# Shaping a nanobody against ribosomal protein bS20

A lysine stands out from a helix of the small ribosomal subunit protein bS20, from the PVC group of bacteria. Together with a neighbouring histidine and a stretch of small or hydrophobic residues, it forms the site examined here. The binder is a nanobody, numbered sequentially along its chain rather than by an antibody scheme. Every structure and effect below comes from computational prediction, not from measurement.

Target sequence: MPHHQAQKKSLRQDAKRYERNRSAKSRVRTLEKKLRATLAKGDVEGARAQFKDVQKALDHAKSRKLLKAETVSRKKGQLAKHVNALAASSAQ

Starting nanobody: EVQLVESGGGQVETGGSLRLSCQASGSNFEDYLMAWFRQRPGKEREFVATIGDGDGFITYGSSVKGRFTISRDNAKSTVYLQMNSLKPEDTAVYYCYANNGGRQSWGQGTQVTVSS

The predicted pose of the binder on its target:
């Protein structure tokens, strides 16, 4: 017989929570790194599309309380400025 | 809102060096992404380099990477462009650019001429 079903369930839930949290933070880092590489190449359209992906990943991490609202807002602002600068070269 | 004034342009021989400065006036220079653009004769304005606020993330256009260095001094509200190993195709009007997320500002430009 399982001698502590509640304890085993708690350990599995802890492991699942840790993995979801690690995955969400890792996705933010991965997408941000990809966006920065695209910005460095000067690809305006690619940067705009990837910026949307980074925003969604940041909002997801915020909703899970893995990042503070201030941190998310600051990162979005900094990345938006880079996208805006790159887009300025293509504006007429 | 920020006002930008470029300086340091001039004429230089191929292989030479030149340092551009851009003095910002207005509020909170440290909150702006700063950048340099250029417009070569007969061409559209093109990106040269950026330096971000906060983390200071820097990007360069492929044609200037390895030769140009962007830097900023927040205490002096100034951004710089060190241009080394200059080529005739670097001849352009160089513009300072500032962006705070909602507004952007352009300088009036400084001429750089690289002779053969």
């Amino acid at each position: 017989m399982p001698h502590h079903q509640a304890q085993k369930k708690s350990l599995r839930q802890d492991a699942k929570r840790y993995e979801r949290n690690r995955s969400a933070k890792s996705r933010v880092r991965t997408l941000e790194k990809k966006l920065r590489a695209t910005l460095a190449k000067g690809d305006v359209e690619g940067a705009r599309a990837q910026f949307k992906d980074v925003q969604k990943a940041l909002d997801h991490a915020k909703s899970r309380k893995l990042l503070k609202a201030e941190t998310v807002s600051r990162k979005k602002g900094q990345l938006a400025k880079h996208v805006n600068a790159l887009a300025a070269s293509s504006a007429q | 809102e920020v006002q930008l004034v470029e300086s340091g342009g001039g004429q230089v021989e191929t292989g030479g060096s030149l340092r551009l400065s851009c003095q910002a006036s207005g509020s909170n220079f440290e909150d702006y992404l700063m950048a340099w653009f250029r417009q070569r004769p007969g061409k559209e304005r093109e990106f040269v380099a950026t330096i971000g606020d906060g983390d200071g993330f820097i990007t360069y256009g492929s044609s200037v990477k390895g030769r140009f260095t962007i830097s900023r001094d927040n205490a002096k509200s100034t951004v710089y462009l060190q241009m080394n190993s200059l080529k005739p195709e670097d001849t352009a009007v160089y513009y300072c650019y500032a962006n705070n997320g909602g507004r952007q500002s352009w300088g009036q430009g400084t001429q750089v001429t690289v002779s053969s």

At the start, the binder's Asp31, Leu33, Asp53 and Asn99 surround the target's Lys81. Its CDR2 loop also reaches the target's Arg36, Ala40 and His82, while Phe37, Phe47, Tyr97 and Trp106 cover the target from Ala85 to Ser89. Each round alters the working design, meaning the best nanobody so far, and is compared with it.

## Round 1

Does Asp53Asn leave the target bound more firmly than the starting design does? No, predicted binding is far weaker.

The binder's Asp53, in CDR2, lies against the target's Lys81 and forms a salt bridge with it. Asparagine has nearly the same shape but no charge, and the variant cannot be placed reliably on the target. This suggests that the charge matters.

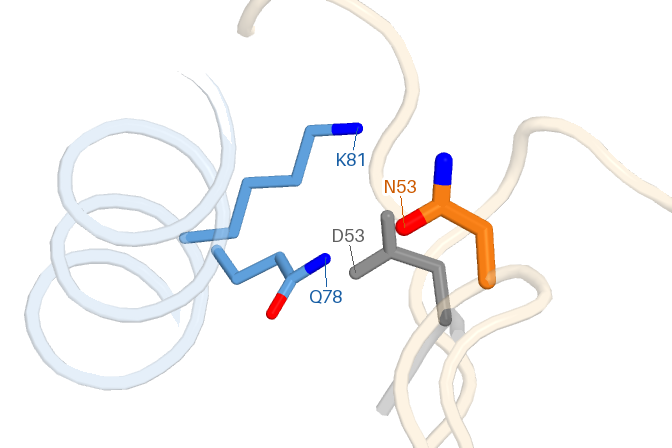
Asp53Asn near the target's Gln78 and Lys81, with the old side chain gray, the new one orange and target residues blue. The close-ups each come from a single predicted structure, whose polar contacts are dashed; the text follows the consensus of the predictions, so the two can differ.

## Round 2

Would Tyr97His disrupt binding to the target? Yes, severely, according to the prediction.

The binder's Tyr97, at the base of CDR3, covers the target's Ala85 and Ala88. With histidine, no dependable binding arrangement emerges. Its smaller, more polar ring is probably a poorer cover for two methyl groups.

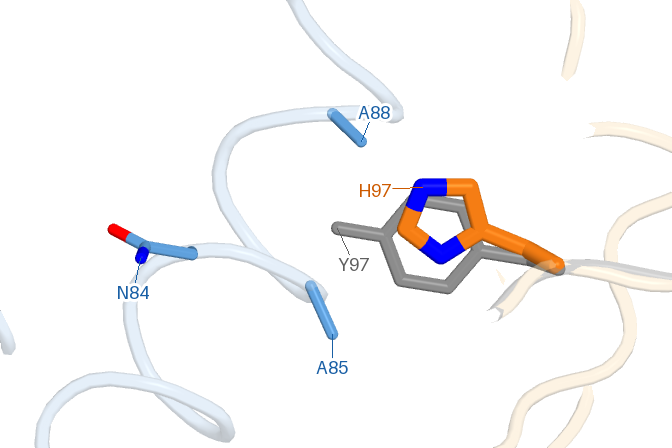
Tyr97His, laid onto the earlier design's pose, with the target's Asn84, Ala85 and Ala88.

## Round 3

Does Thr59Val weaken the interaction between binder and target? Yes, the modelled interaction weakens.

The binder's Thr59, in CDR2, rests against the target's Ala40. Valine swaps a hydroxyl for a methyl, which would seem to suit an alanine neighbour, yet the variant's position becomes uncertain. The contacts do not explain this.

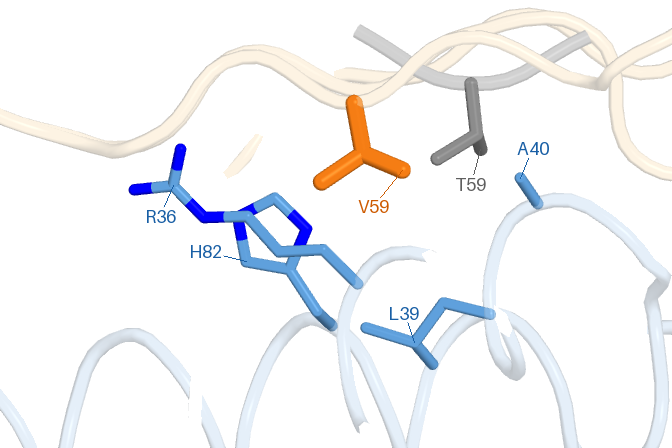
Thr59Val with the target's Arg36, Leu39, Ala40 and His82.

## Round 4

What does Gly54Arg/Phe57Met/Thr59Val do to the interaction? It is predicted to tighten it, and this becomes the working design.

All three substitutions lie in CDR2. Gly54 only brushes the target's Gln78, and Arg54 finds no consistent partner here. Met57 keeps the phenylalanine's contacts with the target's Arg36 and His82 and adds Leu79, perhaps because a flexible chain fits where a ring cannot. Val59 touches the target's Leu39 as well as Ala40. Elsewhere, the binder's Thr50 gains a hydrogen bond to the target's His82.

Because Thr59Val fares worse alone, its effect seems to depend on its neighbours. The credit belongs to the combination.

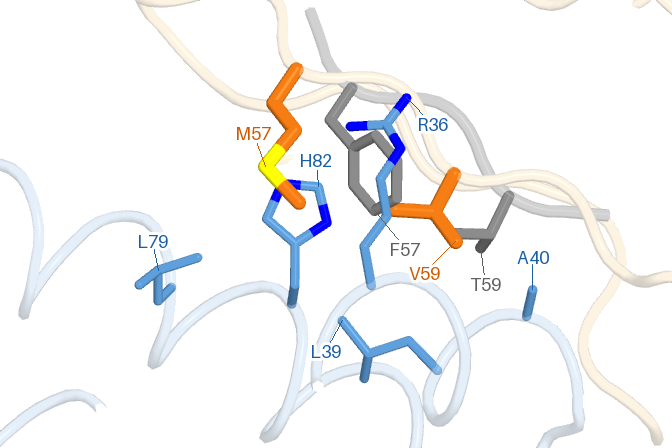
Phe57Met and Thr59Val with the target's Arg36, Leu39, Ala40, Leu79 and His82.

## Round 5

Could Asp53Gly weaken the interaction? Yes, it is expected to weaken it greatly.

Glycine removes the side chain that pairs with the target's Lys81, leaving this binder position without a lasting contact. The remodelled CDR2 apparently still needs its salt bridge.

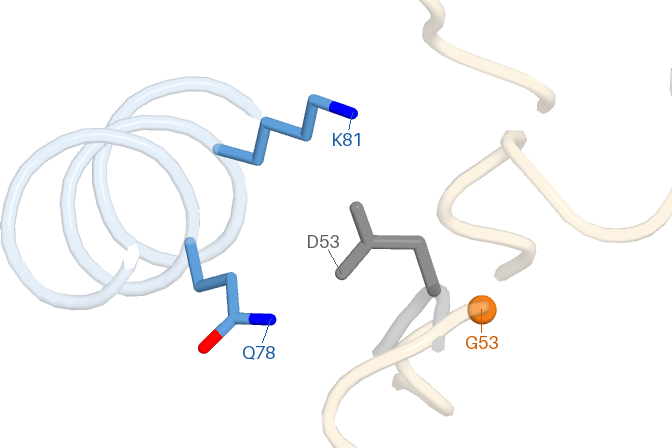
Asp53Gly with the target's Gln78 and Lys81.

## Round 6

Would Leu33Lys/Asp55Asn/Met57Gln be a step backward? Yes, predicted binding worsens sharply.

In the working design, CDR1's Leu33 lies against the target's Lys81 and His82. In CDR2, Asp55 touches the target's Gln78, and Met57 spans Arg36, Leu79 and His82. The variant has no trustworthy placement. It makes two hydrophobic contacts polar and shifts the charge toward positive beside a basic site. Any of these could contribute.

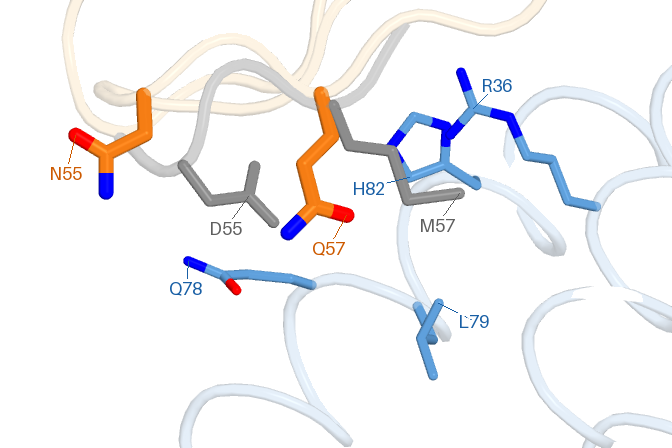
Met57Gln and Asp55Asn, laid onto the earlier design's pose, with the target's Arg36, Gln78, Leu79 and His82.

## Round 7

Does Leu33Thr/Tyr97Gln/Gly101Pro hold the target more firmly than the working design does? No, far less firmly in the model.

Threonine shortens the binder side chain lying against the target's Lys81 and His82, and glutamine removes the ring over Ala85 and Ala88. Proline stiffens CDR3 where glycine grazes the target's Lys81 and Asn84. How the variant would sit is unclear. Lost hydrophobic cover is a plausible cause, though the three effects cannot be separated.

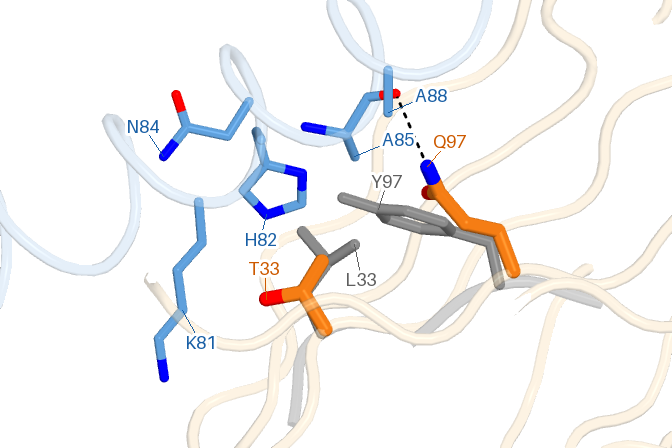
Tyr97Gln and Leu33Thr with the target's Lys81, His82, Asn84, Ala85 and Ala88.

## Round 8

Would Asp53Glu/Val59Ala/Tyr97Phe disrupt binding? Yes, the predicted disruption is large.

Each change looks mild, yet together they leave no reliable complex. Glutamate keeps the charge facing the target's Lys81 but adds length. Alanine offers less surface to the target's Leu39 and Ala40, and phenylalanine drops the hydroxyl from the ring over Ala85 and Ala88. No single substitution can be blamed.

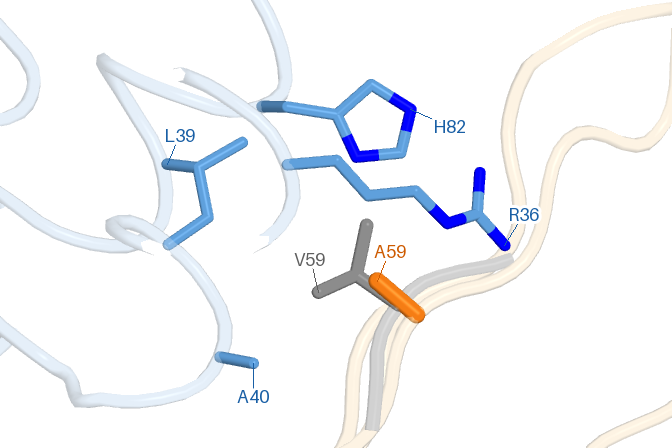
Val59Ala, laid onto the earlier design's pose, with the target's Arg36, Leu39, Ala40 and His82.

## Round 9

Does Thr50Leu weaken the interaction? Yes, the computed interaction is much weaker.

The binder's Thr50, in CDR2, hydrogen-bonds to the target's His82. Leucine is bulkier and its side chain cannot make such a bond, and the model no longer settles on a placement. A small polar residue probably suits this spot better.

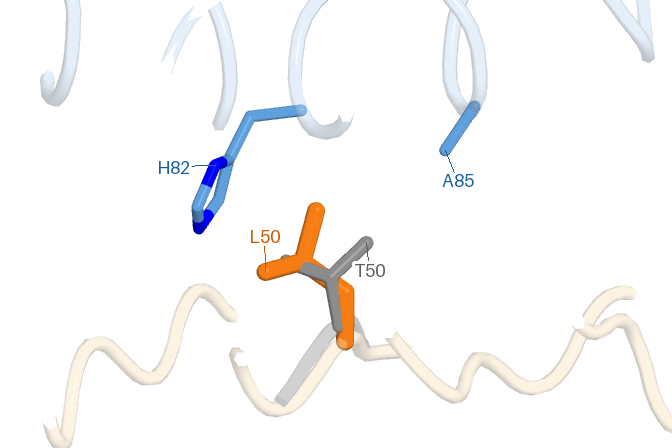
Thr50Leu with the target's His82 and Ala85.

## Round 10

What does Asp53Tyr do to the interaction? It loosens it greatly, by prediction.

A large neutral ring replaces the carboxylate paired with the target's Lys81, and no clear binding arrangement remains. As with asparagine and glycine, the missing charge is the simplest explanation.

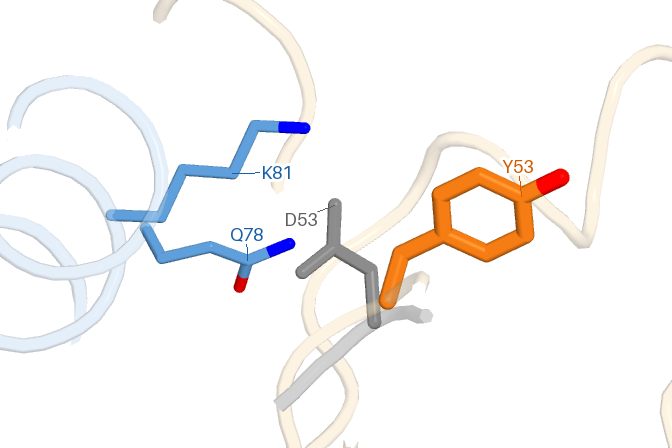
Asp53Tyr with the target's Gln78 and Lys81.

## Round 11

Could Gly101Arg weaken the interaction? Yes, it is predicted to.

The binder's Gly101, in CDR3, skims the target's Lys81 and Asn84, whereas arginine makes no persistent contact. Repulsion from the lysine may be responsible, or the loop may need glycine's flexibility.

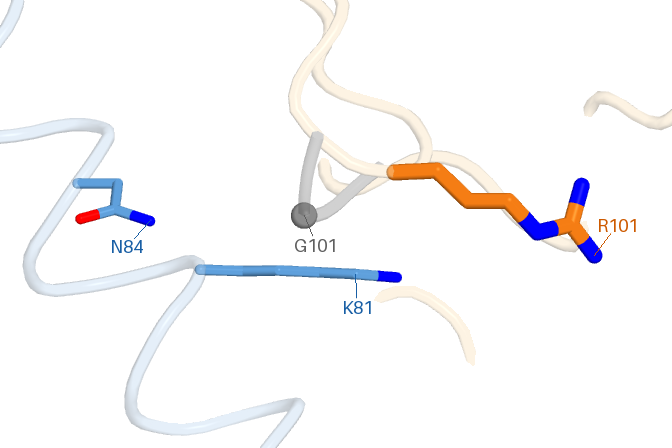
Gly101Arg with the target's Lys81 and Asn84.

## Round 12

Would Asp53Phe be a step backward? Yes, a long one for predicted binding.

The binder's Phe53 lies against the target's Arg74, Gly77, Gln78 and Lys81, and forms a backbone hydrogen bond with Gln78. The salt bridge to Lys81 is gone, however. Touching more of the target does not appear to make up for that charge pair.

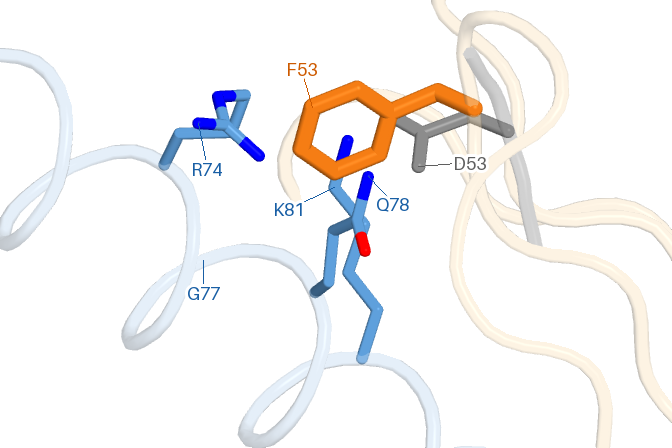
Asp53Phe with the target's Arg74, Gly77, Gln78 and Lys81.

## Round 13

Does Ile58Asp give a firmer hold on the target? No, the modelled hold is far weaker.

The binder's Ile58, in CDR2, makes a backbone hydrogen bond with the target's Arg36. Aspartate might seem a natural partner for arginine, but it loses that bond and makes only glancing contact. A new hydrogen bond from the binder's Asp53 to the target's Gln78 does not compensate. Isoleucine may help hold the backbone in position.

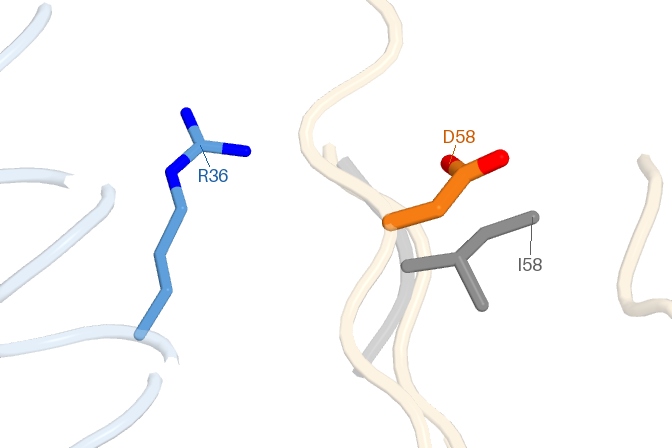
Ile58Asp with the target's Arg36.

## Round 14

Would Asn100Asp disrupt binding? No, it enhances predicted binding and joins the working design.

Both the old and new CDR3 residues only graze the target's Lys81, so direct contacts do not explain the gain. The added negative charge may attract this basic surface from a distance.

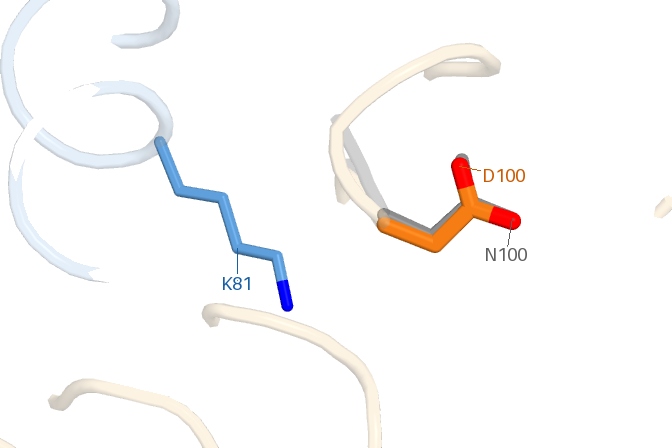
Asn100Asp with the target's Lys81.

## Round 15

Does Asp31Tyr/Gly52Pro/Asp53Gly weaken the interaction? Yes, drastically in the prediction.

CDR1's Asp31 makes a backbone hydrogen bond with the target's Lys81, CDR2's Gly52 brushes His82, and Asp53 supplies the salt bridge to Lys81. The variant removes two negative charges, constrains CDR2 and cannot be positioned with confidence. Asp53Gly is very damaging alone, so this says little about the other two substitutions.

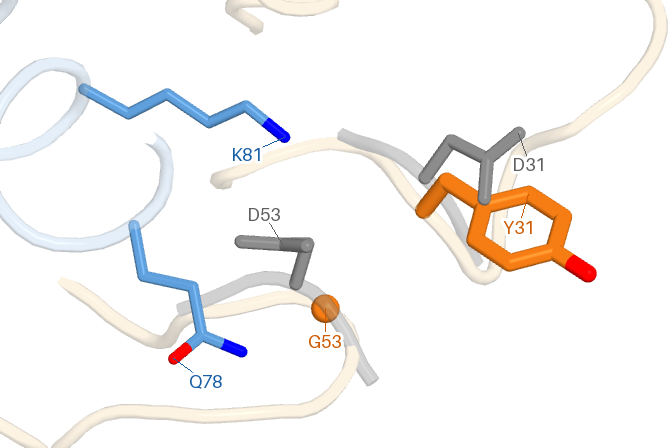
Asp31Tyr and Asp53Gly, laid onto the earlier design's pose, with the target's Gln78 and Lys81.

## Round 16

What does Tyr97Phe/Asn99Gly/Asp100Glu do to the interaction? Nothing notable: predicted binding holds, and the working design stays as it is.

In CDR3, Phe97 covers the target's Ala85 and Ala88 as tyrosine does. Gly99 gives up asparagine's packing against the target's Lys81 and its hydrogen bond to that residue's backbone. Glu100 keeps a negative charge loosely near the lysine. Meanwhile, the binder's Met57 regains contact with the target's Leu79, and Trp106 reaches Ser89. Losses and gains may cancel, but neither the tyrosine hydroxyl nor the asparagine side chain looks essential in this combination.

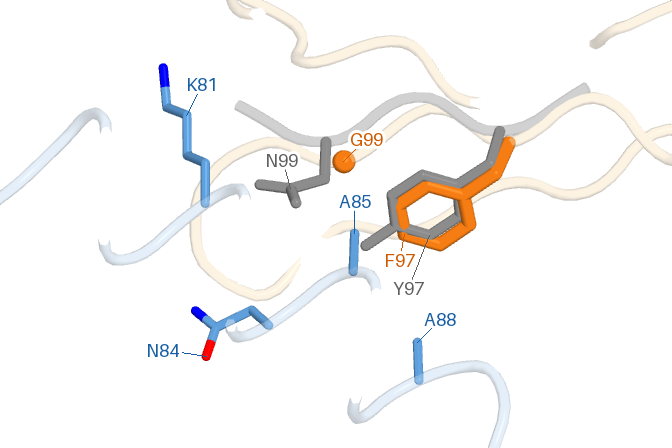
Tyr97Phe and Asn99Gly with the target's Lys81, Asn84, Ala85 and Ala88.

## Round 17

Could Gln104Gly weaken the interaction? Unlikely: it is predicted to strengthen it, and the substitution is kept.

CDR3's Gln104 only just reaches the target's Ala88, and glycine has no regular contact. Elsewhere, the binder's Met57 picks up the target's Leu79 and Trp106 picks up Ser89. Removing the side chain may let the nanobody settle more closely, an indirect benefit.

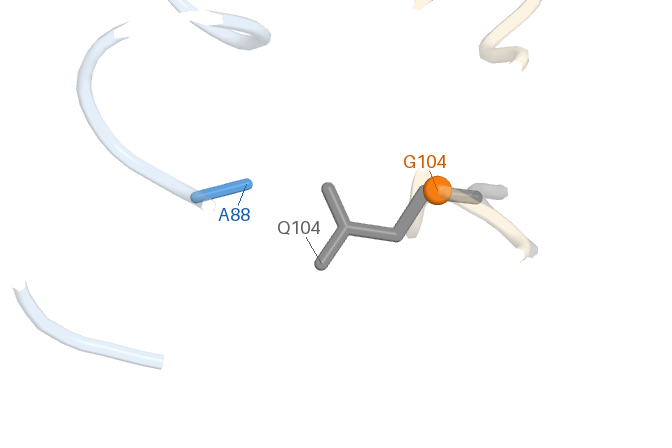
Gln104Gly with the target's Ala88.

## The final design

The best design carries Gly54Arg/Phe57Met/Thr59Val/Asn100Asp/Gln104Gly. Its predicted binding is far better than the starting nanobody's, and its interface is modelled with confidence.

Final nanobody: EVQLVESGGGQVETGGSLRLSCQASGSNFEDYLMAWFRQRPGKEREFVATIGDRDGMIVYGSSVKGRFTISRDNAKSTVYLQMNSLKPEDTAVYYCYANDGGRGSWGQGTQVTVSS

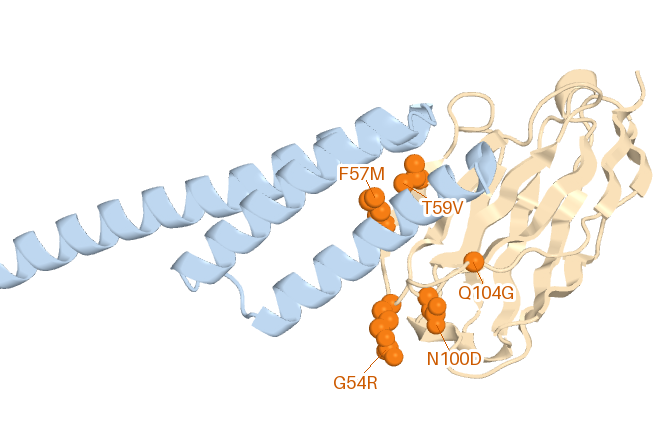
The whole final complex, with the target pale blue, the binder pale orange and side chains that differ from the start as orange spheres.

## What this target wants

The predictions favor a binder built around the target's Lys81. Aspartate at binder position 53 supplies the salt bridge, supported by contacts from Asp31, Leu33 and Asn99. A negative charge at nearby position 100 also appears helpful.

Around the target's His82, they favor the binder's small, hydrogen-bonding Thr50. Met57 and Val59, introduced together with Arg54, extend hydrophobic contact to the target's Leu79, Leu39 and Ala40. Backbone hydrogen bonds tie the binder's Ile58 to the target's Arg36 and, in the final design, Asp53 and Arg54 to Gln78.

Over the target's Ala85 and Ala88, they favor a largely hydrophobic ring at binder position 97: tyrosine or, in one combination, phenylalanine. The framework's Phe37, Phe47 and Trp106 complete the cover out to the target's Ser89, and glycine suits binder position 104.

In the binder, the predictions argue against a neutral residue at 53, leucine at 50, aspartate at 58, histidine at 97 and arginine at 101. Polar replacements at 33 and 57 are also suspect, though they appear only in combinations.